The target, a DUF1871 family protein from Paenibacillaceae: MGQHPSTSQTAILKQKYTELYPQAEALVNAWDPIGLIGGGAPPDEYDCITVQLLELLDQGKNAAEIYEFILQELYDHFGMGLNSVKEENLGSYIKKHKDFSSEIVHWYEELKFTVDLD

The starting design, a 67-residue minibinder: SEEEKEYERKAKEIIGKIVRRLMRKGRSKEMIRRLMKAAIKKLPILQAVAPERLREMIEEAIERAAQ

The two are predicted to dock like this:
Amino acid sequence: MGQHPSTSQTAILKQKYTELYPQAEALVNAWDPIGLIGGGAPPDEYDCITVQLLELLDQGKNAAEIYEFILQELYDHFGMGLNSVKEENLGSYIKKHKDFSSEIVHWYEELKFTVDLD
Amino acid sequence: SEEEKEYERKAKEIIGKIVRRLMRKGRSKEMIRRLMKAAIKKLPILQAVAPERLREMIEEAIERAAQ
């Protein structure tokens, strides 16, 4: 109960970020943290986390703050924490999520710098 | 063992949450089974549990969410 923004809240946030959402969606789907996109899910499968990431980026959050957010989301929504990952896989698990966090922050900063966002 | 019971408890929670989410999005049972196979390959924590037990957990989660 309460794992995601409501459908109407997600729709409002998509509308707020109409020009950025498709690019953010592509980055989130490439990251594909639980394999649903690779398994054939529709491209909007991660819409809740995508709009929340856009909100955080709009607030100026840095890569470390984004990393903390996505770890909390994976734990809250799927029960997946760092203590759930076998020791032999922990380094690559951390690297994957830190790399994504850096990538999406740099994407947002580059786009904001080169595009006149009113 | 205590460790095996903990891995099974975590796997059941993860599977349940993913299946429930997919059911709420209106995904068919067949699609959910396909997506869960992909998730198992992606998520090492699930690979710590015997495949037969994972299949049982998936079917239980689908049945529970479909009521």
């Amino acid at each position: 109960m309460g794992q995601h923004p409501s459908t109407s809240q997600t729709a409002i946030l998509k509308q707020k970020y109409t020009e950025l959402y498709p690019q953010a969606e592509a980055l989130v789907n490439a990251w594909d943290p639980i394999g649903l996109i690779g398994g054939g899910a529709p491209p909007d499968e991660y819409d809740c986390i995508t709009v929340q990431l856009l909100e955080l980026l709009d607030q100026g959050k840095n890569a470390a703050e984004i990393y903390e957010f996505i770890l909390q989301e994976l734990y809250d929504h799927f029960g997946m924490g760092l203590n759930s990952v076998k020791e032999e896989n922990l380094g690559s698990y951390i690297k994957k999520h830190k790399d994504f966090s850096s990538e999406i922050v740099h994407w947002y900063e580059e786009l904001k710098f080169t595009v006149d966002l009113d | 063992s205590e460790e095996e019971k903990e891995y099974e408890r975590k796997a059941k929670e993860i599977i349940g949450k993913i299946v429930r989410r997919l059911m709420r999005k209106g995904r068919s049972k067949e699609m959910i089974r396909r997506l869960m196979k992909a998730a198992i390959k992606k998520l090492p924590i699930l690979q710590a549990v015997a495949p037969e037990r994972l299949r049982e957990m998936i079917e239980e989660a689908i049945e529970r969410a479909a009521q």

The target's site combines nonpolar side chains (Ile34, Leu36, Phe78, Met80), a glycine-rich stretch around Gly39 and an acidic patch (Asp44, Glu45, Asp47). The binder meets it mainly with its first two helices and the loop between them. All structures and binding changes here come from computation rather than measurement.

## Candidate 1

Does I18T make this a better or a worse binder? A better one, by prediction, and it becomes the parent.

In the binder's first helix, Ile18 rests against target Ile34 and Phe78; threonine keeps only Phe78. Meanwhile, binder Glu13 and Lys17 gain hydrogen bonds to target Tyr75, and binder Arg21 gains one to target His77. The smaller side chain may let the helix settle more favourably.

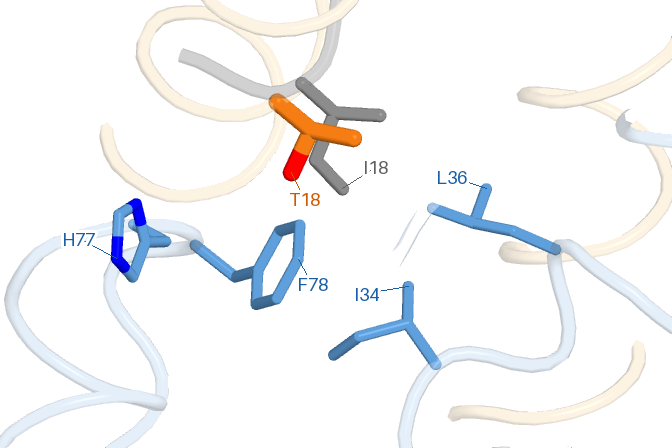
I18T, with the old side chain gray, the new one orange, and target Ile34, Leu36, His77 and Phe78 blue. The close-ups each come from a single predicted structure, whose polar contacts are dashed; the discussion ignores those that don't recur across predictions.

## Candidate 2

Give a verdict on T18E: tighter, looser or the same binding? Predicted to be far looser.

Glutamate still meets target Phe78, but brings a negative charge near target Glu45. The pose shifts, and binder Ile14 leaves target Gly79 and Met80. Charge repulsion is a likely cause.

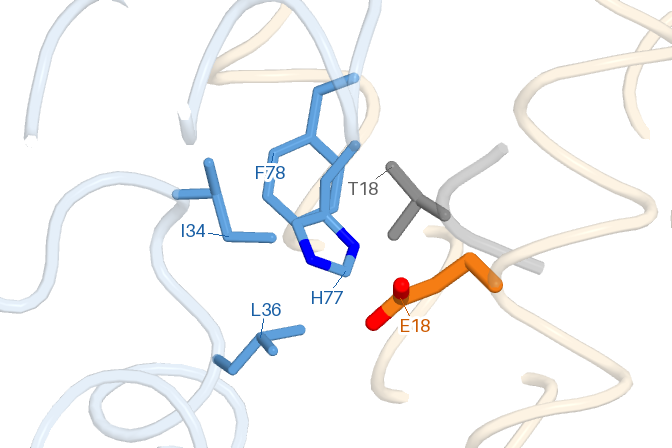
T18E beside target Ile34, Leu36, His77 and Phe78.

## Candidate 3

True or false: compared with the parent, K17R+K25L changes binding very little. False; predicted binding deteriorates.

In the first helix, Arg17 adds hydrogen bonds to target Tyr75 and Asp76. Leu25, however, gives up lysine's salt bridge to target Asp47 and only grazes Glu45. The lost charge pair may outweigh the new bonds.

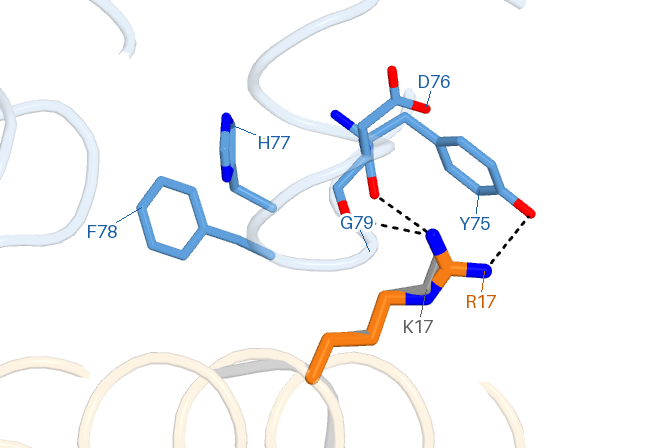
K17R beside target Tyr75, Asp76 and Phe78.

## Candidate 4

Does Y7W+L35Y sacrifice binding strength? Yes, much predicted strength is lost.

Binder Trp7 turns a glancing contact into packing along target Ser84 to Lys86. In the second helix, Tyr35 reaches target Pro42 but abandons Leu36 and Gly39. A ring may fit this stretch less well than leucine, though either mutation could be responsible.

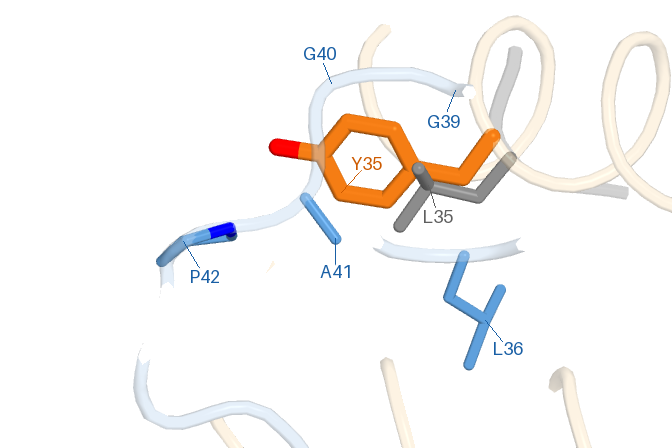
L35Y beside target Leu36 and Gly39 to Pro42.

## Candidate 5

Classify K25M+R27K as affinity-enhancing, affinity-reducing or neutral. Strongly affinity-reducing, as modelled.

The parent's Lys25 pairs with target Asp47, and its loop residue Arg27 with target Asp44 and Glu45. Methionine has no charge, and lysine lacks arginine's broad hydrogen-bonding head, so both pairings may suffer. The variant cannot be placed reliably.

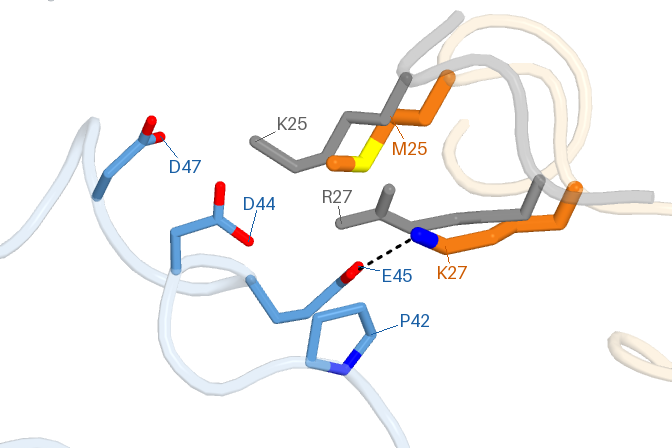
K25M+R27K beside target Pro42, Asp44, Glu45 and Asp47.

## Candidate 6

Could you say whether R27M is favourable for binding? No, it is predicted to be highly unfavourable.

No dependable binding arrangement emerges. Methionine might cover target Pro42 as arginine does, but cannot form its salt bridges to Asp44 and Glu45. This single mutation suggests that binder Arg27 is an anchor.

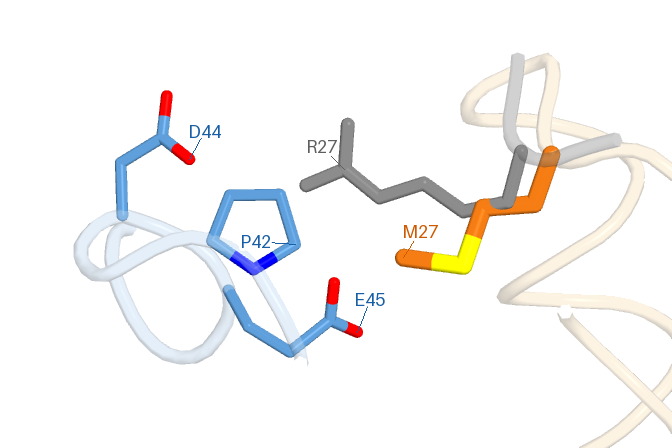
R27M beside target Pro42, Asp44 and Glu45.

## Candidate 7

Does T18W+R27N make a better or a worse binder? A far worse one, by prediction.

Asparagine removes the binder loop's salt bridges, while tryptophan puts bulk where threonine meets target Phe78. The resulting pose is uncertain, and losing Arg27 could be explanation enough.

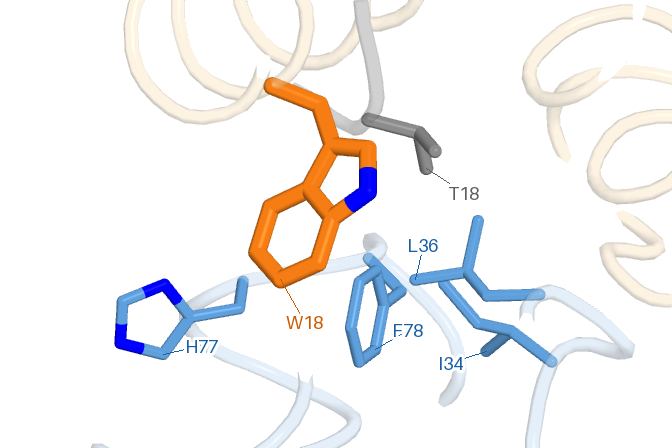
T18W beside target Ile34, Leu36, His77 and Phe78.

## Candidate 8

What is the verdict on K10L+R34Q: tighter, looser or the same? Tighter in the model, so both mutations join I18T in the parent.

Binder Leu10 trades lysine's hydrogen bond to the backbone of target Asn83 for packing against that residue. In the second helix, Arg34 has no lasting contact, whereas Gln34 hydrogen-bonds to the backbone of target Gly39. Glycine leaves its backbone accessible, which may suit an amide, but neither mutation is tested alone.

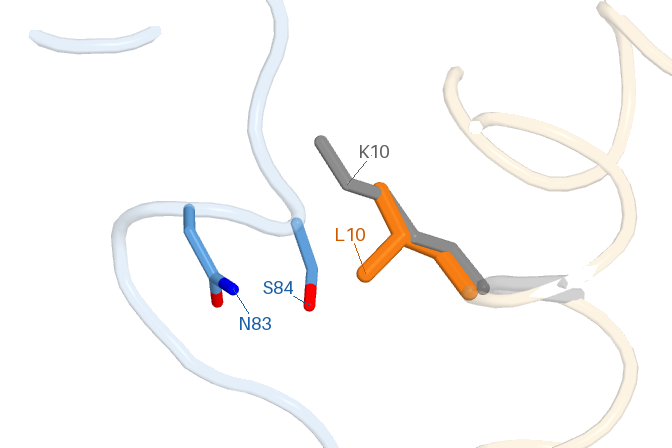
K10L beside target Asn83 and Ser84.

## Candidate 9

True or false: T18Y+A48R changes binding very little. False; computed binding deteriorates sharply.

The parent's Thr18 sits against target Phe78, while Ala48, in its third helix, merely brushes target Lys86. Either larger replacement might crowd the interface, but without a trustworthy pose the cause stays open.

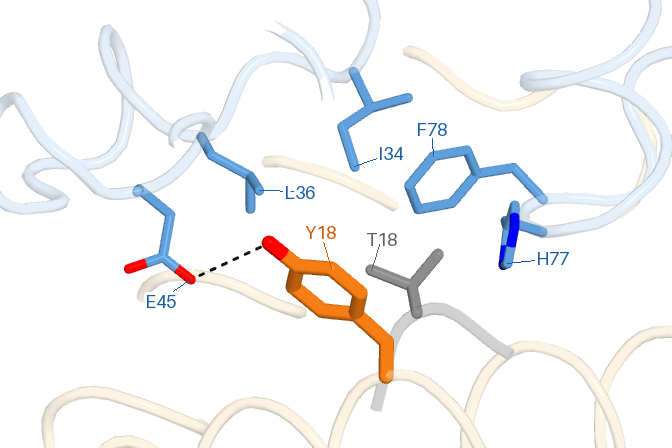
T18Y beside target Ile34, Leu36, Glu45 and Phe78.

## Candidate 10

Does E2P+R21H sacrifice binding strength? No, predicted strength improves, and both mutations are carried forward.

Binder position 2 makes no lasting contact either way. In the first helix, His21 loses arginine's salt bridge to target Asp47 but keeps hydrogen bonds to target His77 and the Glu45 backbone, adding one to the Glu45 side chain. A compact polar ring may fit better beside target Phe78, although proline could also contribute.

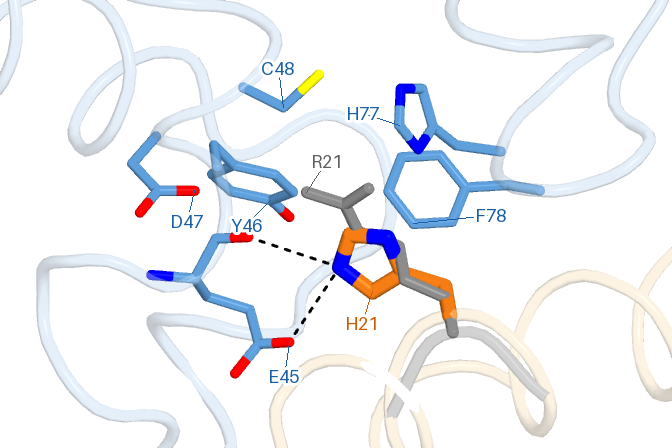
R21H beside target Glu45, Asp47, His77 and Phe78.

## Candidate 11

Is L22Y affinity-enhancing, affinity-reducing or neutral? It greatly reduces predicted affinity.

Binder Leu22 lies against target Glu45; tyrosine keeps that contact and adds target Leu36. Yet binder Glu13 loses target Tyr75, and binder Leu10 loses target Ser84. The ring may disturb how the first helix sits.

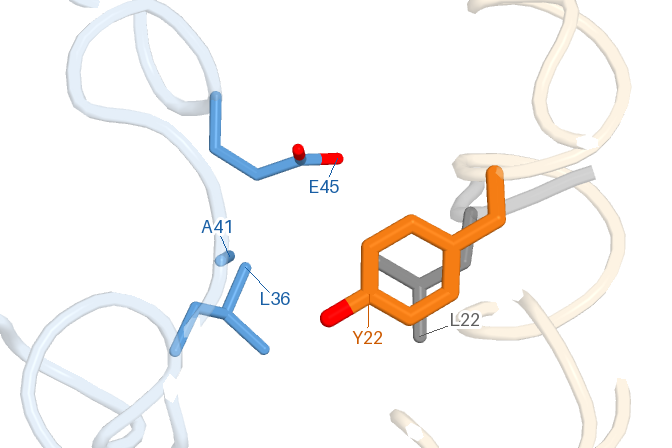
L22Y beside target Leu36, Ala41 and Glu45.

## Candidate 12

Is I14F+H21D a favourable change for binding? No, it is computed to be very unfavourable.

Binder Phe14 exchanges target Gly79 for Ile34 and Phe78. Binder Asp21 still bonds to target His77, but replaces histidine's hydrogen bonds to target Glu45 with a nearby like charge. Repulsion is plausible, perhaps compounded by the phenylalanine's bulk.

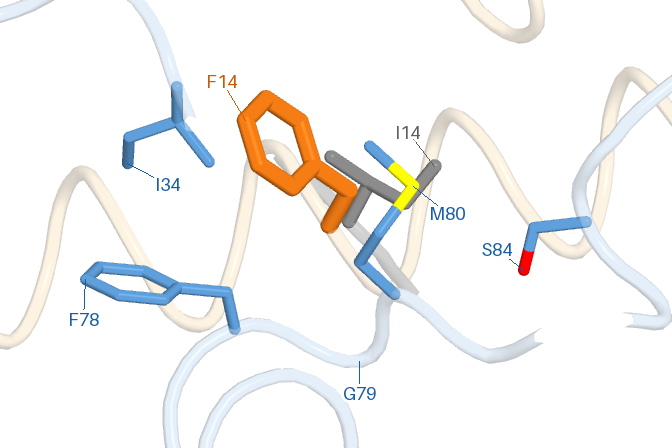
I14F beside target Ile34, Phe78, Gly79 and Met80.

## Candidate 13

Would you judge I14W+L35F a better or a worse binder? Much worse, according to the model.

Binder Trp14 adds target Phe78 to isoleucine's contacts, while binder Phe35 trades target Leu36 for Pro42. The hydrogen bonds from binder Glu13 and Lys17 to target Tyr75 disappear, suggesting that the rings are accommodated at a cost elsewhere.

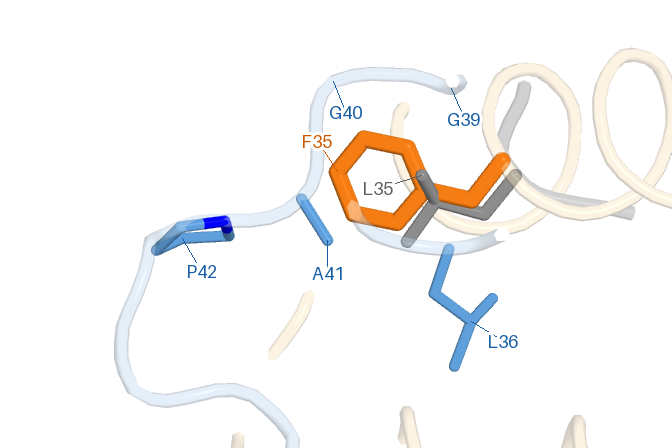
L35F beside target Leu36 and Gly39 to Pro42.

## Candidate 14

Give a verdict on I14K+L22E: tighter, looser or the same? Expected to be far looser.

Lysine puts a charge where binder Ile14 meets target Gly79 and Met80, and glutamate puts an acid where binder Leu22 meets target Glu45. Both look mismatched, though no reliable pose is available to check.

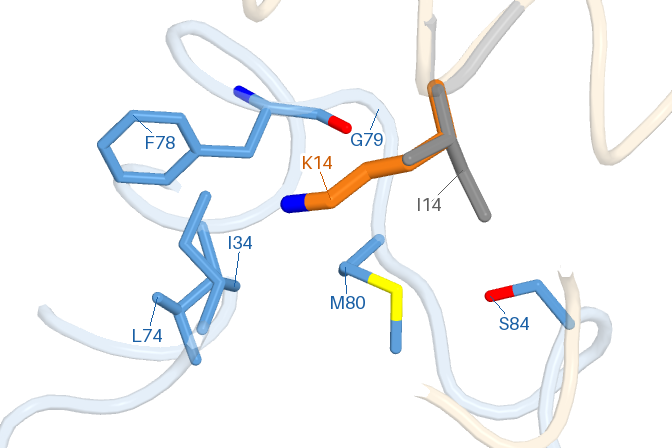
I14K laid onto the parent's pose, beside target Phe78, Gly79 and Met80.

## Candidate 15

True or false: E8A+E52H changes binding very little. True, as predicted by the model; the parent is retained.

These positions, in the binder's first and fourth helices, make no persistent target contact before or after, which probably explains their tolerance.

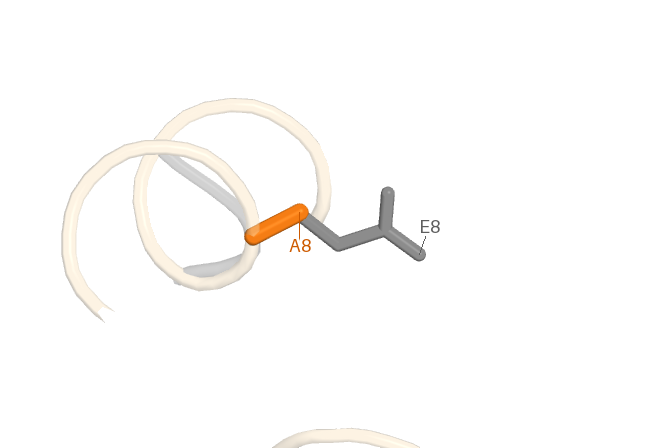
E8A, with no target residue near enough to draw.

## Candidate 16

Does L35V+K42Q sacrifice binding strength? Yes, modelled strength falls.

In the second helix, the shorter Val35 no longer reaches target Gly39. Binder Gln42 removes a like charge near target Lys96, but forfeits lysine's packing against target Ile34 and Gly35. The lost packing may outweigh that relief.

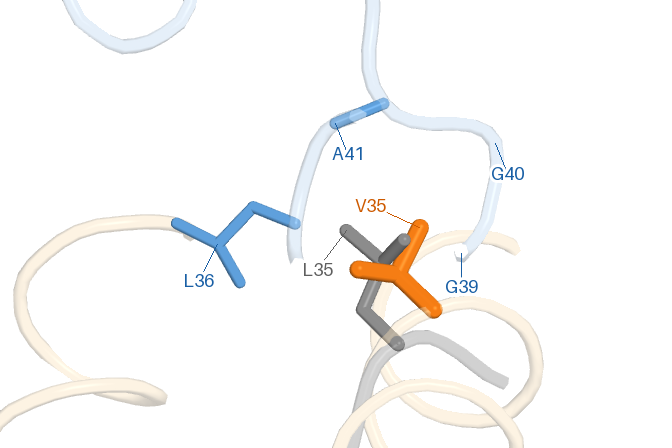
L35V beside target Leu36 and Gly39 to Ala41.

## Candidate 17

Classify I14V as affinity-enhancing, affinity-reducing or neutral. Neutral in the prediction, so the parent keeps Ile14.

Valine loses target Gly79 but holds Met80, and binder Thr18 gains a hydrogen bond to the backbone of target Phe78. A smaller branched, nonpolar side chain appears sufficient.

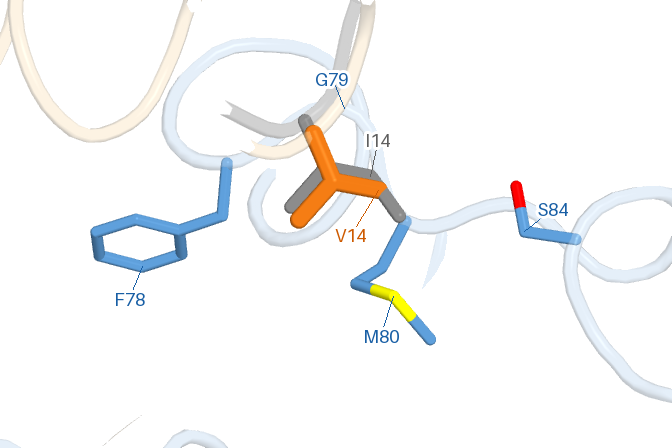
I14V beside target Phe78, Gly79, Met80 and Ser84.

## Candidate 18

Could you say whether K17Y+L35N is favourable? No, predicted binding is far weaker.

Binder Tyr17 spreads over target Tyr75 to Gly79, covering more than lysine does. Binder Asn35 keeps only target Leu36, losing Gly39 to Ala41, and neighbouring Gln34 loses its hydrogen bond. The second helix's loosened hold is a plausible cause, though the mutations are not separated.

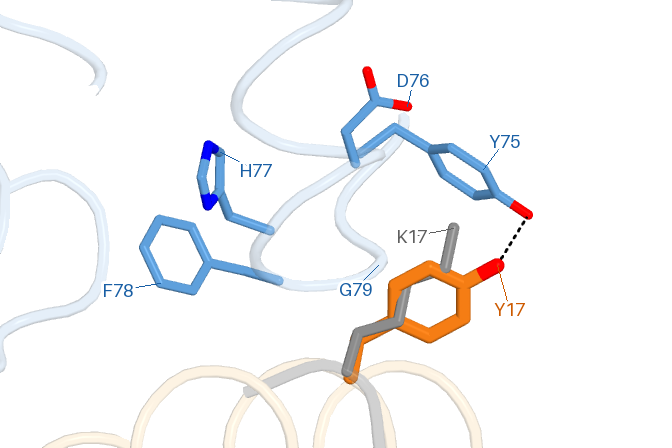
K17Y beside target Tyr75 to Gly79.

## The resulting design

The best design is candidate 10, carrying E2P+K10L+I18T+R21H+R34Q, and it is predicted to bind far better than the start.

Its sequence: SPEEKEYERLAKEIIGKTVRHLMRKGRSKEMIRQLMKAAIKKLPILQAVAPERLREMIEEAIERAAQ

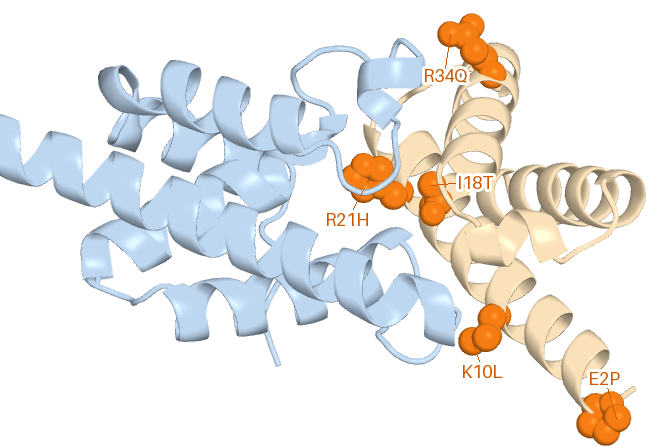
The final complex, with the target pale blue, the binder pale orange and the changed side chains as orange spheres.

At the target's acidic patch, the predictions favour positive binder residues: Arg27 most clearly, and probably Lys25. Beside target Phe78, they favour a small, uncharged residue at binder position 18 and a hydrogen-bonding one such as histidine at 21, with binder Glu13 and Lys17 holding target Tyr75. Moderate aliphatic side chains suit the packing positions: isoleucine or valine at 14, and leucine at 22 and 35. Binder Leu10 and Gln34 are favoured as a pair.

The predictions disfavour removing the salt bridges of binder Arg27, placing acids near target Glu45, and putting large aromatic rings at binder positions 14, 18, 22 or 35, although only at 22 is such a ring tested alone. Extra local contact appears to be worth little when it disrupts the rest of the interface.